# Tuning a nanobody against a Sinorhizobium NUDIX hydrolase

Target, the NUDIX hydrolase: MWGFYNRFYGKVVSLITVRPSYLARLAPHASSLMKGGAAQQIGAICYRTNEMGAVEVLLITTRDSGRWTIPKGWPIENLKPHQAAEREAWEEAGVAGKAKKRALGYFTYLKTLGDGQTTPSVVEVFSLKGDELHLEFPERGEREVAWLSPVEAARRVQEPELKGLLMRMLKEPLR

Starting binder, a 112-residue nanobody: EVQLVESGGGLVQAGGSLRLSCVASGITENYISPAWYRQPPGNERDWVATIPTPRNQPADSVKGRFTVSRDNAKNTLYLQMNSLEPEDTATYYCWDFFSRIWGQGTLVTVSS

The predicted pose of the binder on its target:
Amino acid sequence: MWGFYNRFYGKVVSLITVRPSYLARLAPHASSLMKGGAAQQIGAICYRTNEMGAVEVLLITTRDSGRWTIPKGWPIENLKPHQAAEREAWEEAGVAGKAKKRALGYFTYLKTLGDGQTTPSVVEVFSLKGDELHLEFPERGEREVAWLSPVEAARRVQEPELKGLLMRMLKEPLR
Amino acid sequence: EVQLVESGGGLVQAGGSLRLSCVASGITENYISPAWYRQPPGNERDWVATIPTPRNQPADSVKGRFTVSRDNAKNTLYLQMNSLEPEDTATYYCWDFFSRIWGQGTLVTVSS
């Protein structure tokens, strides 16, 4: 929440009468976004191929709201972005694998901070071949984990850009 | 080919300290974030600690007693183990998640 009223500006920018919408909550951050002030994060779409040649992708739940997403987190000092994606996949889901050096793409979401305020976050996303699963890893037991078809994964996440990235995985392993 | 060699294990009395080393060789990519695991006798491998800190704290069972550090010039990861307890008895492994290579392990035995 910003200063005196971050989640809500009393009446909000919505034209009708409704509570603050996603756009209304984002509006106070517009200047920061235009200046590159959005939080920068790194994420991984972990994939594997089943026996029928179909691609599966990994989703996890957030620790606070239980919302389905991909492994993601802050940039890591001394790691390149694709290496940070590999680290997040292992830390959050126990997936050990190789990420492509070139980002698959980006998505934006509103991140809730520890004090309850929200800030826009831009997530640079890397595709990662999930070659190994570790039973023990740093965040074991803190999140639900699911391997899903790209279509089902896209259905479970909320961000339109992330849905598009997940759908691209139907062809990514063939390259 | 990447190879990881752990050393520094041995027999130590409870309350004592040991420093483990993991030397990496054959690196063809940036060597960055190896992790320490341990396997107690008759049990599965448990994660112990990884770099960097404070981003990642060691496992709760060793928090405050074990510290991870790195010497980039030597491609060496260290595990400083203080206030050792008999429950810390295990084979300690270095693992590199980029190459997905395990070391051969070094045995630590803590006697009471």

The site centers on a target helix bearing Q83, E86, R87, W90 and E91, flanked by strands and loops that include L79 and the acidic stretch from D131 to E142. Numbering is sequential along each chain, with no antibody scheme. All structures and binding effects here are computed and would need experimental confirmation.

Every mutation is in the binder. Each variant is compared with the baseline, the best design up to that point.

## 1. P34I and T50A

P34 in CDR1 has no steady target contact, while T50 in CDR2 rests against target W90. After both mutations, the modelled interface is plausibly more stable, and this variant becomes the baseline.

A50 still meets W90, and I34 makes no lasting contact. The backbone hydrogen bond to target R87 passes from binder I51 to P52, and binder P54 reaches target E91 and P138. A smaller side chain at 50 may let CDR2 resettle, though neither mutation is tested alone.

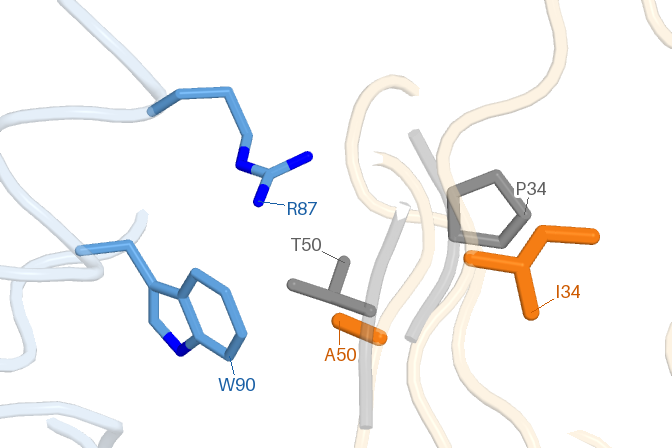
T50A and P34I near target R87 and W90, with old side chains gray, new ones orange and target residues blue. Only one of the repeated predictions is pictured each time, with dashes for its possible hydrogen bonds; a bond that most other predictions lack is treated as absent in the text.

## 2. A50N

A50 lies against target W90. Our calculations indicate that A50N disfavors complex formation, so alanine stays.

N50 also touches W90, but binder S33 and P52 lose their hydrogen bonds to target R87. A larger, polar amide probably fits poorly beside the indole ring and displaces its neighbors.

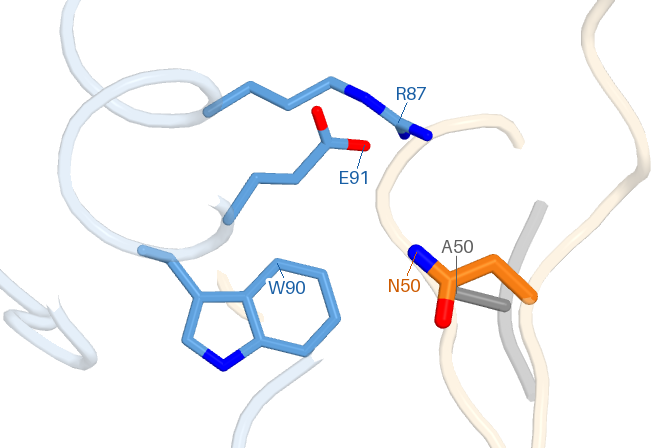
A50N with target R87, W90 and E91.

## 3. Y31N and S33H

In CDR1, Y31 contacts target N78, and S33 hydrogen-bonds to target R87. With both mutations, predicted binding is up, and the pair carries forward.

N31 only grazes the target. H33 keeps the hydrogen bond and also lies against L79 and R87. An imidazole offers both a polar atom and a flat face, which may explain the gain, though Y31N could contribute.

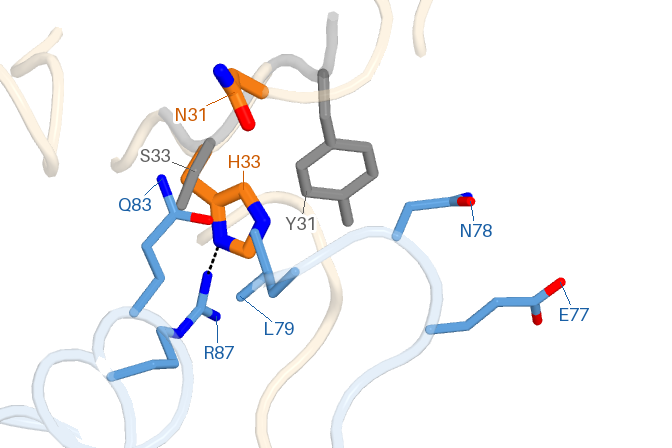
Y31N and S33H with target N78, L79, Q83 and R87.

## 4. P54Y and F98N

P54 touches target E91 and P138; F98 in CDR3 covers target L79 and Q83. This variant's predicted grip is far looser than the baseline's.

Y54 spreads onto target R87 and W90, but N98 leaves its patch, and binder H33 loses its hydrogen bond to R87. The added bulk at 54, the missing ring at 98, or both may be responsible.

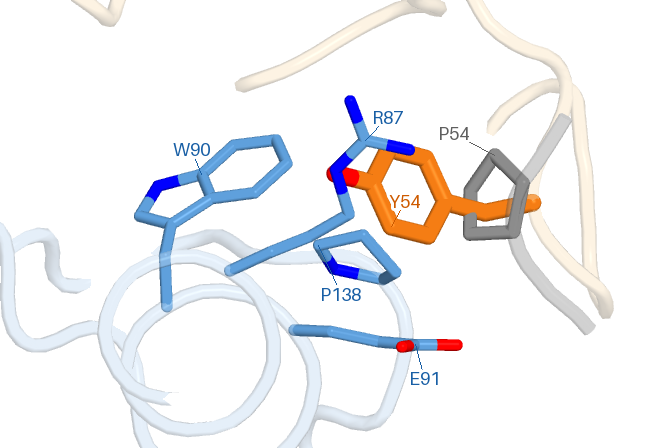
P54Y with target R87, W90, E91 and P138.

## 5. F98I

F98 sits on target L79 and Q83. After F98I, the computed interface is plausibly less stable.

I98 only brushes those residues, and binder H33 loses its hold on target R87. Isoleucine is hydrophobic, but its branched shape probably cannot span the surface that the ring covers.

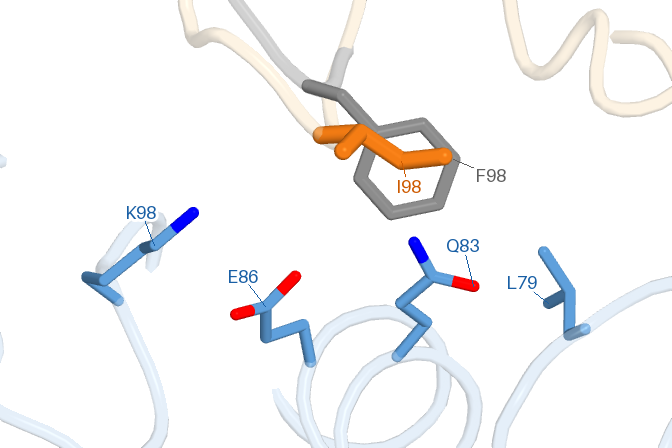
F98I with target L79, Q83, E86 and K98.

## 6. F98L and R100K

F98 contacts target L79 and Q83, while R100 in CDR3 forms salt bridges with target D131 and E132. Our calculations indicate that the two mutations together disfavor the complex.

L98 keeps Q83 and gains a backbone hydrogen bond to target K98, but loses L79. K100 pairs with target E86 instead, close to the like-charged K98. Keeping the positive charge does not preserve the original pairing here.

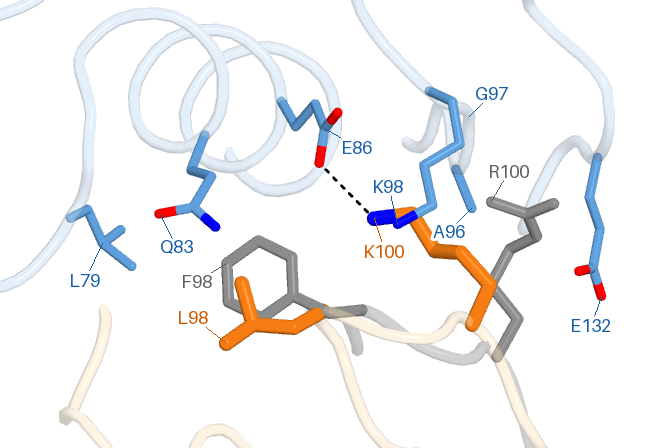
R100K and F98L with target L79, Q83, E86, K98 and E132.

## 7. F98L

The ring over target L79 and Q83 now becomes leucine with no other change. Predicted binding is down against the baseline.

L98 touches both residues, yet binder H33 again loses its contacts with target R87. Phenylalanine may therefore help position CDR1 as well as cover its own patch.

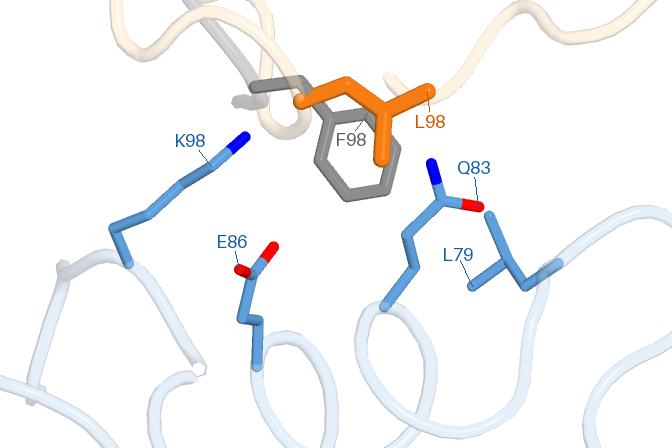
F98L with target L79, Q83, E86 and K98.

## 8. N56Y and F98P

N56 in CDR2 hydrogen-bonds to target E142, and F98 rests on target L79 and Q83. The variant's predicted grip is much looser.

No reliable binding arrangement emerges, so its contacts cannot be read. Proline removes the ring and constrains the CDR3 backbone, while tyrosine may be too large at 56; either could matter.

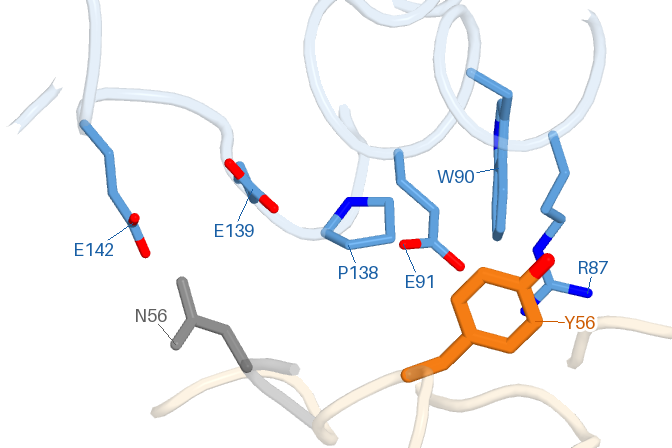
N56Y overlaid on the baseline pose, with target P138, E139 and E142.

## 9. R55L and R100P

R55 in CDR2 bridges to target E139 and E142 while lying against the like-charged R63. R100 pairs with target D131 and E132. After both mutations, the modelled interface is plausibly far less stable.

The binder has no convincing placement. Losing both positive charges opposite the acidic stretch is a likely cause, though proline could also distort CDR3.

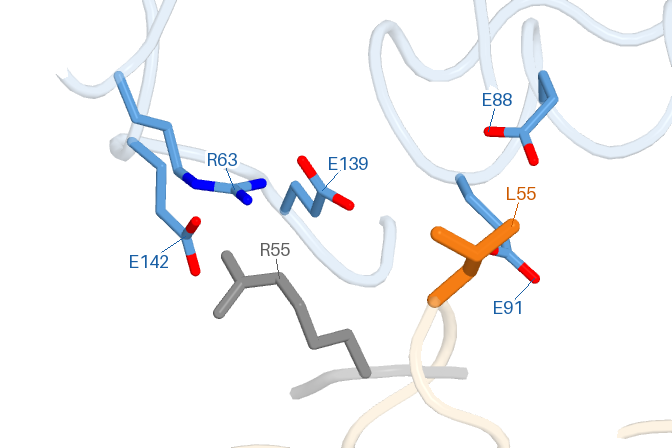
R55L overlaid on the baseline pose, with target R63, E139 and E142.

## 10. R55Q and N56Q

R55 pairs with target E139 and E142, and N56 hydrogen-bonds to E142. Our calculations indicate that the two glutamines disfavor complex formation.

Q55 only skims target W74. Q56 touches target P138 and E139 but lacks the hydrogen bond. Neutral amides apparently cannot replace this polar network, even though they remove the charge repulsion with target R63.

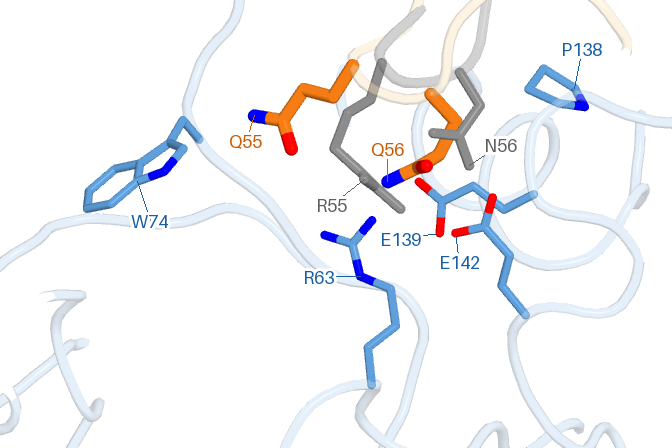
N56Q and R55Q with target R63, W74, P138, E139 and E142.

## 11. N31G and P52S

N31 lightly touches target N78, L79 and Q83; the backbone of P52 hydrogen-bonds to target R87. With both mutations, predicted binding is sharply down.

G31 has no steady contact, S52 only grazes R87, and binder P54 leaves target E91 and P138. Proline's rigidity may hold CDR2 in shape, although glycine could also loosen CDR1.

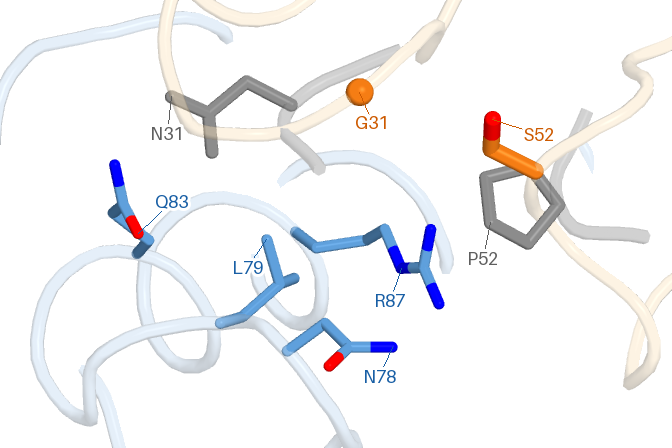
P52S and N31G with target N78, L79, Q83 and R87.

## 12. P54A and N56S

P54 lies against target E91 and P138, and N56 bonds to target E142. This variant's predicted grip is looser than the baseline's.

A54 loses steady contact, and S56 touches P138 instead of E142. Binder R55 moves beside the positive target R87, which loses its hydrogen bond to binder P52. The shorter side chains seem to let CDR2 slip.

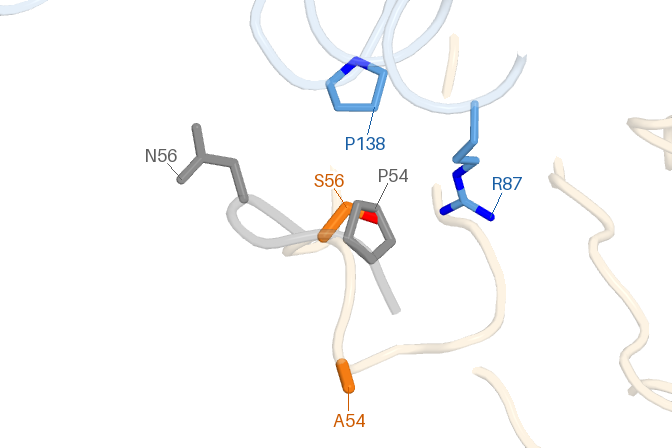
N56S and P54A with target R87 and P138, the old binder overlaid on the new pose.

## 13. R55Y and R100E

R55 pairs with target E139 and E142, and R100 with target D131 and E132. After these mutations, the computed interface is plausibly much less stable.

No dependable complex is found. Tyrosine cannot form salt bridges, and glutamate at 100 would face acidic residues, so charge mismatch is a reasonable inference.

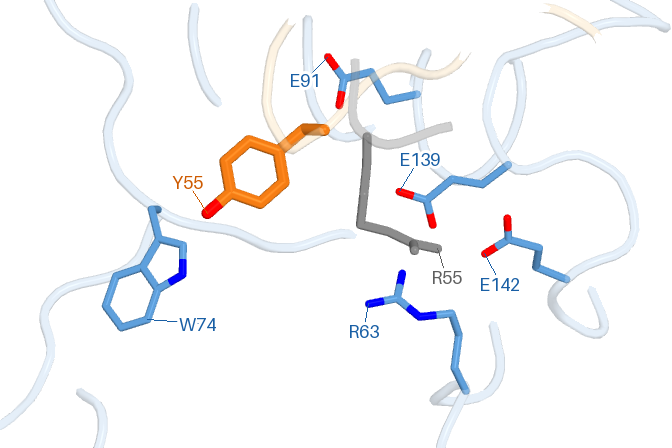
R55Y overlaid on the baseline pose, with target R63, E139 and E142.

## 14. R55Q and F98K

R55 engages target E139 and E142; F98 covers target L79 and Q83. Our calculations indicate that this pair strongly disfavors the complex.

The binder's position is too uncertain to assign contacts. The mutations remove salt bridges on one side of the site and put a charge in place of the ring on another, probably weakening both.

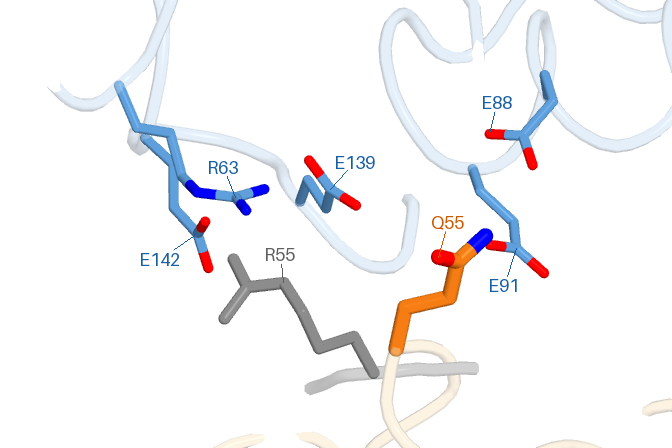
R55Q overlaid on the baseline pose, with target R63, E139 and E142.

## 15. H33S and P52G

H33 lies against target L79 and R87 and hydrogen-bonds to R87, as does the P52 backbone. With both mutations, predicted binding is far down.

S33 keeps the hydrogen bond but not the ring's contacts, and G52 only brushes R87. As in variant 11, binder P54 leaves target E91 and P138, again suggesting that P52 shapes the loop.

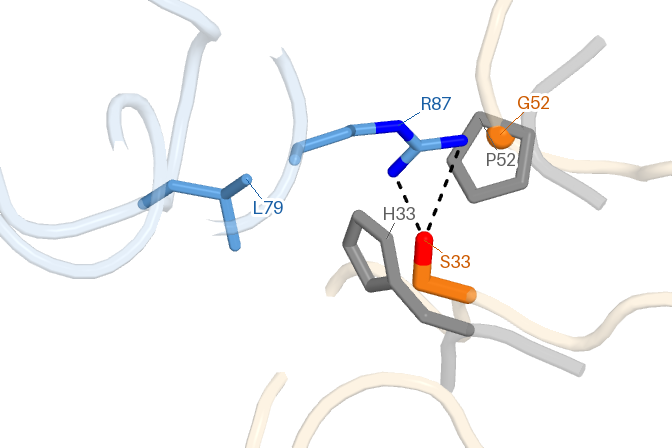
H33S and P52G with target L79 and R87.

## 16. F97L

F97 in CDR3 contacts target E86, R87 and W90. The F97L variant's predicted grip is far tighter, and it becomes the baseline.

L97 keeps R87 and W90, while binder F98 takes over E86. Binder R100 gains a hydrogen bond to the backbone of target G97, and framework Y37 settles against target H134. The smaller leucine probably lets CDR3 seat more closely on the helix.

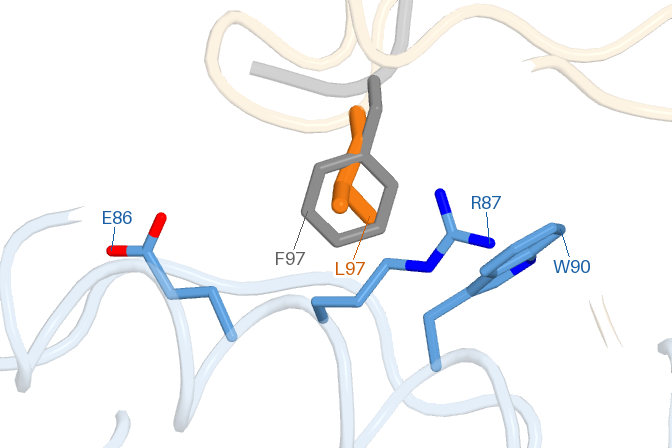
F97L with target E86, R87 and W90.

## What this target wants

The best design is variant 16, which carries Y31N, S33H, P34I, T50A and F97L. Its modelled interface is confident, and its predicted binding is far better than the starting binder's.

Final binder: EVQLVESGGGLVQAGGSLRLSCVASGITENNIHIAWYRQPPGNERDWVAAIPTPRNQPADSVKGRFTVSRDNAKNTLYLQMNSLEPEDTATYYCWDLFSRIWGQGTLVTVSS

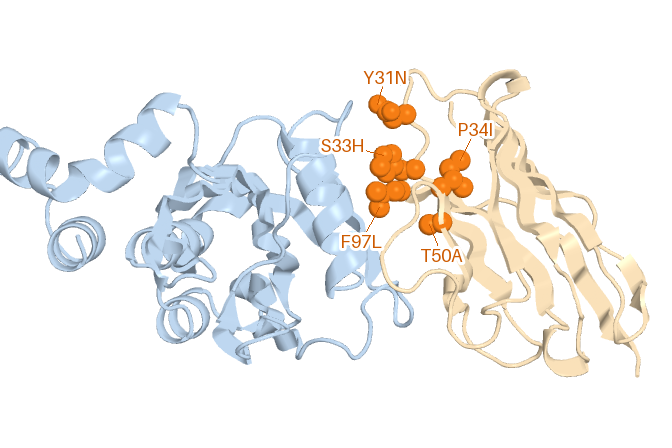
The final complex, with the target pale blue, the binder pale orange and side chains changed from the start as orange spheres.

The predictions favor a mostly nonpolar surface around target W90, made of binder A35, W47, A50, W95 and L97, with a hydrogen bond from Y37. Of these, only 50 and 97 are varied: alanine is preferred to asparagine at 50, and leucine to phenylalanine at 97. Position 98 has the opposite preference to its neighbor, favoring phenylalanine over leucine or isoleucine against target L79, Q83 and E86.

At target R87, the models favor histidine at binder 33 and the backbone hydrogen bond from P52, with P54 against target E91 and P138. Toward the acidic stretch, they favor binder R55 and N56 by target E139 and E142, and R100 by D131. Evidence for these positions comes from paired mutations, so their individual shares remain uncertain.

The predictions argue against enlarging position 50 with a polar group, removing the ring at 98, replacing the CDR2 prolines, or removing the positive charges that face the target's acidic residues.